# Antibody Fv variants against an Sm-like protein

The target was the probable U6 snRNA-associated Sm-like protein from Encephalitozoon cuniculi.

Target sequence: MLDPFCFLKMYLKERVEVKTKSGEAYTGTLEGFDEHINLMLTCSSVEGSEDKVLFLRGENILFVGPRLLL

Starting Fv, numbered sequentially along each chain: VH: EVQLVESGGGLVKPGGSLRLSCAASGFTFSLFDMHWVRQTPEKRLEWVATISSDGSRTYFPDSVKGRFTISRDNAKNSLYLQMNSLRAEDTAVYYCARLMYFFIPDHDEVEDVWGQGTTVTVSS VL: DIVMTQTPLSLSVTPGQPASISCKSSQRLLYSKKLDLLNWYLQKPGQSPQLLIYYAKVRASGVPDRFSGSGSGTDFTLKISRVEAEDVGVYYCMQHGTYPLTFGGGTKVEIK

The two are predicted to dock like this:
Amino acid sequence: MLDPFCFLKMYLKERVEVKTKSGEAYTGTLEGFDEHINLMLTCSSVEGSEDKVLFLRGENILFVGPRLLL
Amino acid sequence: EVQLVESGGGLVKPGGSLRLSCAASGFTFSLFDMHWVRQTPEKRLEWVATISSDGSRTYFPDSVKGRFTISRDNAKNSLYLQMNSLRAEDTAVYYCARLMYFFIPDHDEVEDVWGQGTTVTVSS
Amino acid sequence: DIVMTQTPLSLSVTPGQPASISCKSSQRLLYSKKLDLLNWYLQKPGQSPQLLIYYAKVRASGVPDRFSGSGSGTDFTLKISRVEAEDVGVYYCMQHGTYPLTFGGGTKVEIK
Repeated sequence: MLDPFCFLKMYLKERVEVKTKSGEAYTGTLEGFDEHINLMLTCSSVEGSEDKVLFLRGENILFVGPRLLL
Repeated sequence: EVQLVESGGGLVKPGGSLRLSCAASGFTFSLFDMHWVRQTPEKRLEWVATISSDGSRTYFPDSVKGRFTISRDNAKNSLYLQMNSLRAEDTAVYYCARLMYFFIPDHDEVEDVWGQGTTVTVSS
Repeated sequence: DIVMTQTPLSLSVTPGQPASISCKSSQRLLYSKKLDLLNWYLQKPGQSPQLLIYYAKVRASGVPDRFSGSGSGTDFTLKISRVEAEDVGVYYCMQHGTYPLTFGGGTKVEIK
């Protein structure tokens, strides 16, 4: 893989899974990121009532990855 | 240091049962999905089971589905594999693993971790 | 199930020479046109498997740059530019894009 920003650019506007160092897990659409790997996600668990925007600080992120198909 | 240590292997007769354990240390166990992978005497690697970090989801290949159960105790940093109705083809070295399939901002913090394996022999 | 086929089954390589290992999947691994969810592992004698390459092309931490991965879709290759004695063992590819997770049959690499 090139660098972390190449990965994030690849998955911009795609669904990702994010785990924080505090143990919180999020599945959502990667809407944006910055040079400090701060992330902006839109998360939805229920159709039509979602649109929760989350700002995740890069220092708290343990990992980000593509969601496995199941 | 990040470690996974399997135990509970042994010799068992066909139709018998065995419970494997995996002790995790050096990382926050409750953050990670965990896996069992086995290696047959022919040196083939086969995925056996996956459990999500909170234990809410489990996955198995058809070859063991209905016979094997995976569980975890996050308070004890422990992963388990309950194997029932064992068959000769279940003979293998069983590895506990934390598998890498994510981008990680801190490159040296999360990689694949495999235990040393524990041997299960199913024979009359 | 996605079948992963590795060739050759074994290699005997003169030290310092290149080696190439092929892994072919029965179905495409590129599920979103972005990344192939394919790993390469090395199992050295007496050890458990260790990750060499993930996402088909990315070296894992601590893996020497003489190892490189290439390919996409169904055809993947692991190359060792100059084989060293410590590279001896069995190499496996694995896909993790779809359950069940499946491994290739392995390629044994030896020094002659």

All structures and outcomes here were computed, and binding was never measured.

## VH F103V+H107Y and VL L35K

Predicted affinity fell with VH F103V+H107Y and VL L35K, so the starting Fv remained the baseline. VH F103 had rested against target P4, F7, L8 and V64, and VL L35 against target F7, M10 and Y11, while VH H107 had no stable contact. The candidate could not be placed reliably. A charge beside this hydrophobic patch may have hurt, but the mutations were not separated.

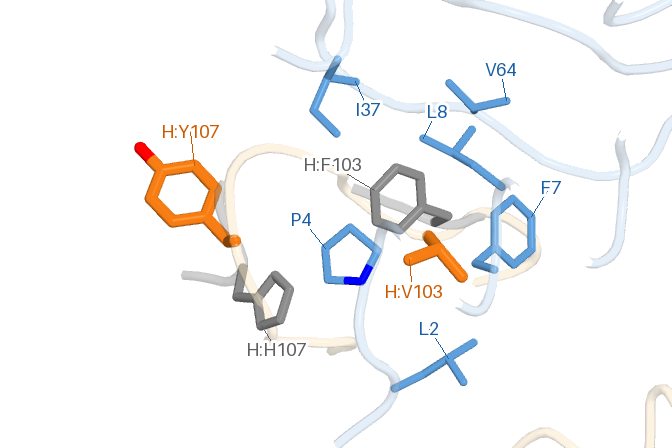
VH F103V+H107Y near target P4, F7, L8 and V64, with old side chains gray, new ones orange and target residues blue. Only one of the repeated predictions is pictured each time, with dashes for its possible hydrogen bonds; a bond that most other predictions lack is treated as absent in the text.

## VH F103V and VL T98R+Y99G

VH F103V with VL T98R+Y99G ranked slightly higher and became the baseline. The smaller VH V103 touched target F63, giving up the phenylalanine's contacts and its backbone hydrogen bond to target V64. VL G99 traded the tyrosine's packing against target L68 and L70 for a backbone hydrogen bond with L69, which VL residue 98 only grazed before and after. Glycine's flexibility may have allowed that bond, though no mutation could be credited alone.

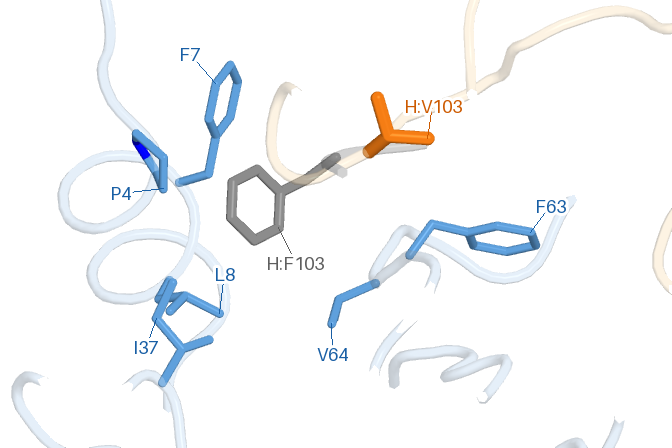
VH F103V among target P4, F7, F63 and V64.

## VH Y101I and VL S32Y+G99V

The candidate with VH Y101I and VL S32Y+G99V came out behind in the prediction and was dropped. In the baseline, VH Y101 lay against target L68, VL S32 hydrogen-bonded to target E14, and VL G99 paired with the backbone of target L69. Any of these could have been disturbed, but there was no dependable model of the new complex to show which.

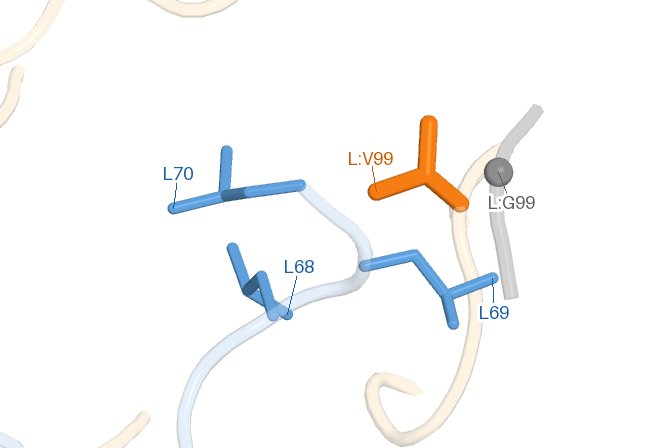
VL G99V beside target L68, L69 and L70.

## VH L31N and VL S32N+R98Q

Predicted affinity hardly moved with VH L31N and VL S32N+R98Q, and the baseline stayed. VH N31 still met target L62 but lost the contact with G23 and a backbone hydrogen bond to K19. VL N32 touched target E14 without the serine's hydrogen bond, and VL residue 98 stayed peripheral. The Fv shifted, and a new salt bridge from VH D33 to target K19 may have offset the losses.

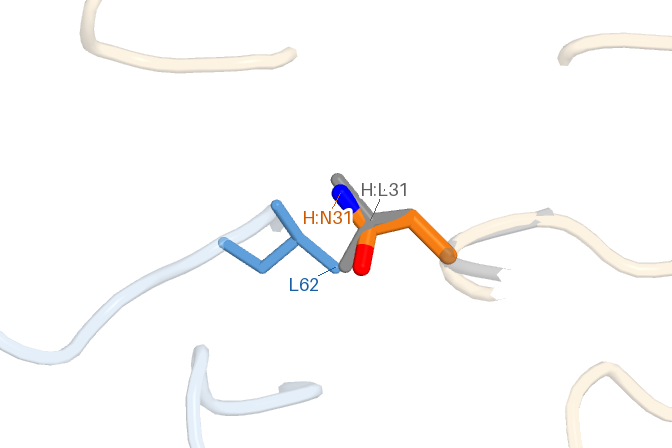
VH L31N at target L62, with the old binder superimposed on the new pose.

## VH S53E+R57W and VL K34L

VH S53E+R57W with VL K34L was predicted to impair binding and was not kept. VH E53 replaced a hydrogen bond to target K19 with a salt bridge, VH W57 removed a like charge near target R67 without finding a stable partner, and VL residue 34 stayed against target M10. These local changes looked harmless. However, the Fv moved and VL G99 lost its backbone bond to target L69, which may have contributed to the decline.

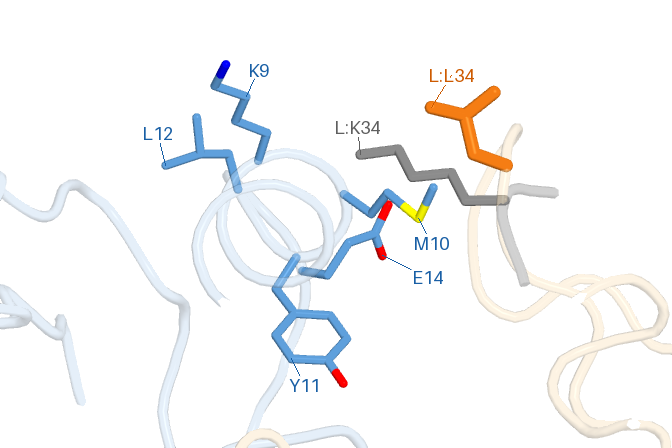
VL K34L near target M10, Y11 and E14.

## VH Y59L+Y101W and VL K34L

VH Y59L+Y101W with VL K34L ranked about level with the baseline, which was retained. The mutated positions kept their respective target partners, L70, L68 and M10, suggesting that these nonpolar contacts tolerated different shapes. As the pose adjusted, VH M100 reached target F63 while VH T50 left target L70, among other exchanges.

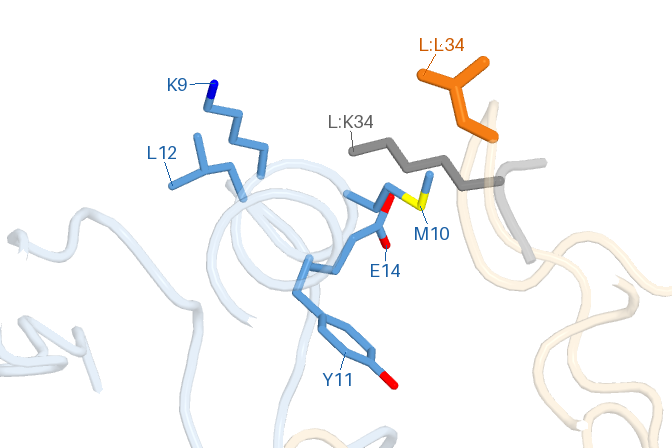
VL K34L alongside target K9, M10, Y11 and E14.

## VH V110D and VL Y31E+V58Y

Predicted affinity rose sharply with VH V110D and VL Y31E+V58Y, and all three were carried forward. VL Y58 covered target M1 and L2, where valine had reached only L2. VH D110 came just within reach of target M1, and VL E31 lost the tyrosine's faint contacts with target R15 and R67. Elsewhere, VH V103 gained target L2 and P4. Fuller coverage of the target's nonpolar N-terminus was a plausible cause, although each mutation's share was unknown.

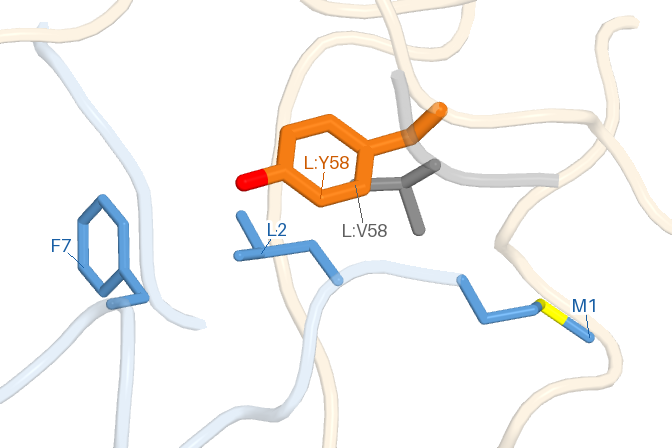
VL V58Y with target M1, L2 and F7.

## VH Y101F

On its own, VH Y101F was predicted to improve binding, and it entered the baseline. Both rings lay against target L68, so removing the hydroxyl may have given the leucine a better-matched, fully nonpolar partner. The surrounding CDR-H3 contacts also changed: VH M100 met target F63 as VH I104 left it, and VH D106 formed a salt bridge with target K21.

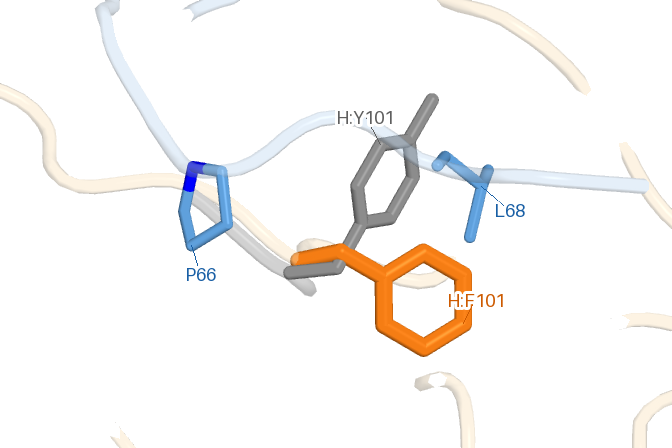
VH Y101F next to target P66 and L68.

## VL Y58R

VL Y58R ranked lower, so the tyrosine stayed. Arginine still reached target L2, but a flexible, charged side chain probably covered that leucine less well than an aromatic ring. Nearby VL Y55 also lost its contact with target P66.

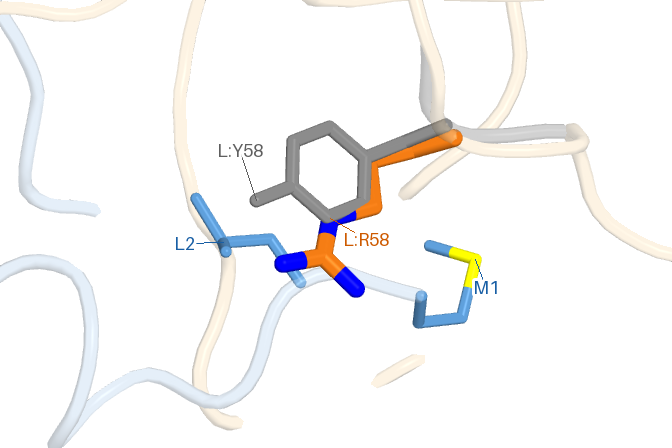
VL Y58R beside target M1 and L2.

## VL L35R

Predicted affinity was far lower with VL L35R, and the mutation was discarded. The leucine had nestled among target L2, F7, M10 and Y11, with a backbone hydrogen bond to Y11. Arginine kept only target M10. This hydrophobic patch apparently accommodated a positive charge poorly, consistent with the earlier candidate containing VL L35K.

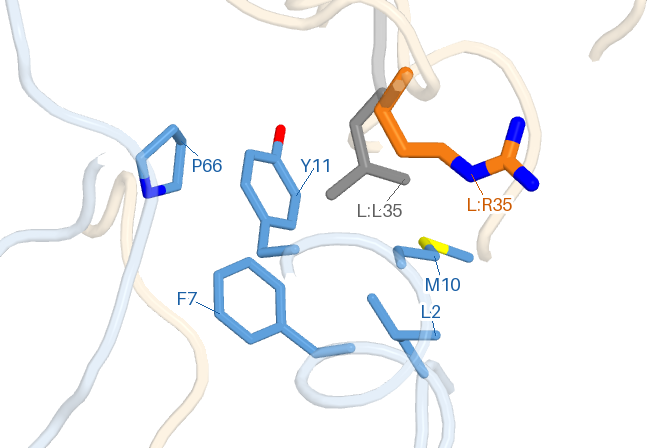
VL L35R among target L2, F7, M10 and Y11.

## VH V103F

Restoring phenylalanine with VH V103F left predicted affinity essentially unchanged, and the baseline kept valine. By this stage, valine contacted target L2, P4 and F7 and made the backbone bond to V64. Phenylalanine touched target F63 instead, while neighbouring VH F102 picked up target L2 and F7. The loop seemed able to redistribute its hydrophobic contacts at little cost.

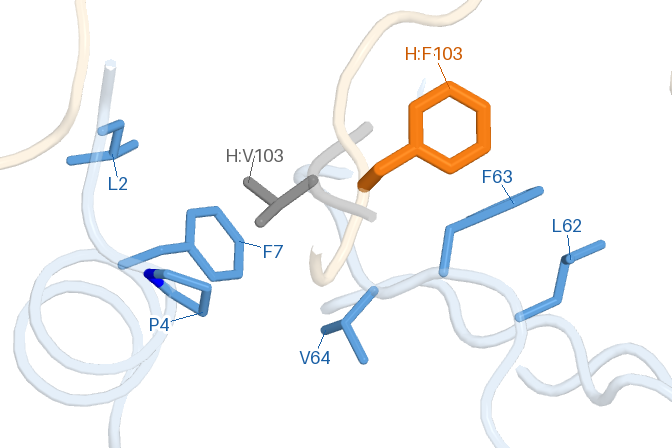
VH V103F with target L2, P4, F7, F63 and V64.

## VL L37F+A60D+G97Y

VL L37F+A60D+G97Y came out roughly even in the prediction and was not adopted. VL F37 sat against target P66 as leucine had, VL residue 60 still had no stable partner, and VL residue 97 only brushed target L69 in either form. A preserved contact and changes at the margins fitted the neutral result.

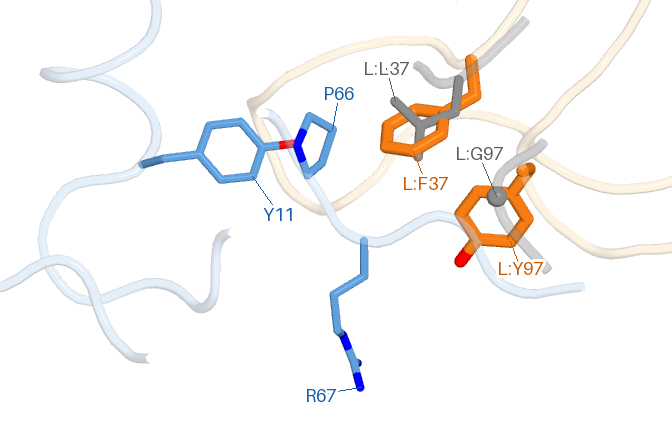
VL L37F+G97Y near target Y11, P66 and R67.

## VL K34R+L35I+R98E

With VL K34R+L35I+R98E, the ranking was much the same and the baseline stood. VL R34 touched target M10, giving up the lysine's contact with Y11 and salt bridge to E14. VL I35 held target M10 and Y11 but not L2 or F7, and VL residue 98 remained marginal despite its reversed charge. Isoleucine probably preserved enough nonpolar character at position 35, and a new hydrogen bond from VL E31 to target Y11 may have helped.

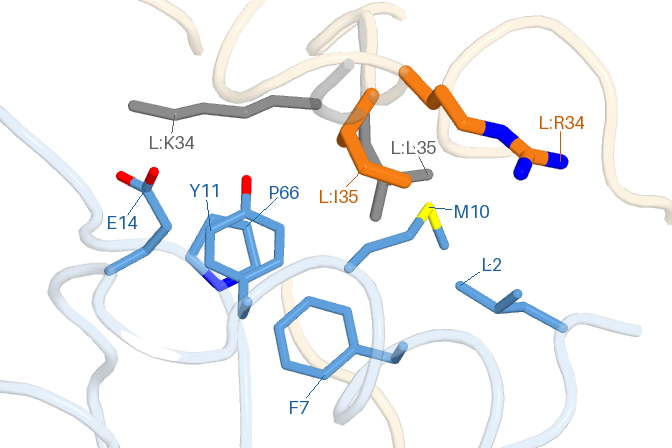
VL K34R+L35I with target F7, M10, Y11 and E14.

## VH L31N+H107P and VL G97Y

VH L31N+H107P with VL G97Y made no clear difference to predicted affinity and was not carried forward. VH N31 kept target L62 and added a backbone hydrogen bond to K19. VH P107 exchanged a glancing contact with target L62 for one with M1, and VL residue 97 still only skimmed target L69. Gains elsewhere, including VL E31 bonding to target Y11, may have balanced losses such as that of VH P105 against target I61.

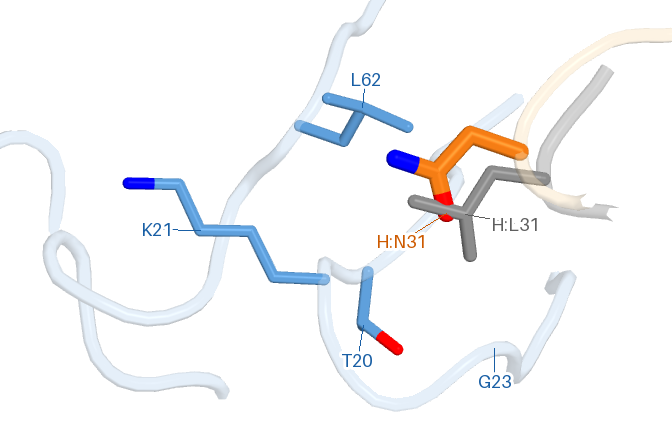
VH L31N near target T20, K21, G23 and L62.

## VH Y101F+F103V+V110D and VL Y31E+V58Y+T98R+Y99G

The best design overall was the baseline reached after VH Y101F. It carried these seven mutations, ranked far higher than the starting Fv and had a confidently predicted interface.

Final sequence: VH: EVQLVESGGGLVKPGGSLRLSCAASGFTFSLFDMHWVRQTPEKRLEWVATISSDGSRTYFPDSVKGRFTISRDNAKNSLYLQMNSLRAEDTAVYYCARLMFFVIPDHDEDEDVWGQGTTVTVSS VL: DIVMTQTPLSLSVTPGQPASISCKSSQRLLESKKLDLLNWYLQKPGQSPQLLIYYAKYRASGVPDRFSGSGSGTDFTLKISRVEAEDVGVYYCMQHGRGPLTFGGGTKVEIK

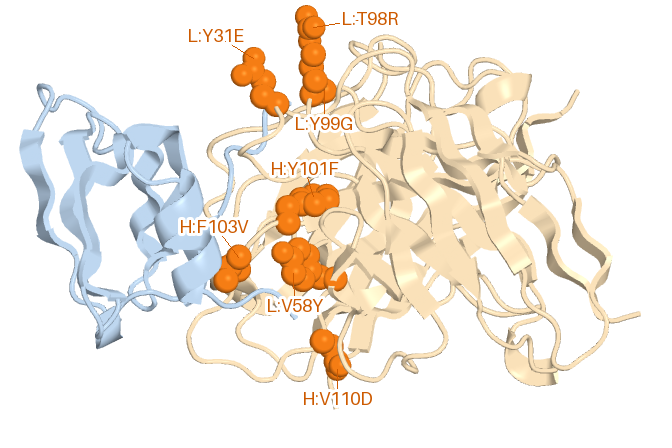
The whole final complex, with the target pale blue, the binder pale orange and side chains that differ from the start as orange spheres.

## What the predictions favored

The predictions favored a largely hydrophobic interface centred on CDR-H3. Phenylalanine was preferred to tyrosine at VH 101, against target L68. VH F102 lay along target F63 to G65, while VH 103 accepted valine or phenylalanine, with the final valine bonding to the backbone of target V64. VH F32 covered target L62 and F63, and VH W47, T50 and Y59 joined VL L101 around target L70.

On the target's N-terminal face, the models favored an aliphatic side chain such as leucine at VL 35 and a tyrosine at VL 58. Glycine at VL 99 made a backbone bond to target L69, though its effect was never isolated. The salt bridges from VL K34 to target E14 and from VH D106 to target K21 seemed less important, since candidates lost them without ranking lower.

The clearest change to avoid was placing a long, positively charged side chain against the target's nonpolar N-terminal residues, at VL 58 and above all at VL 35.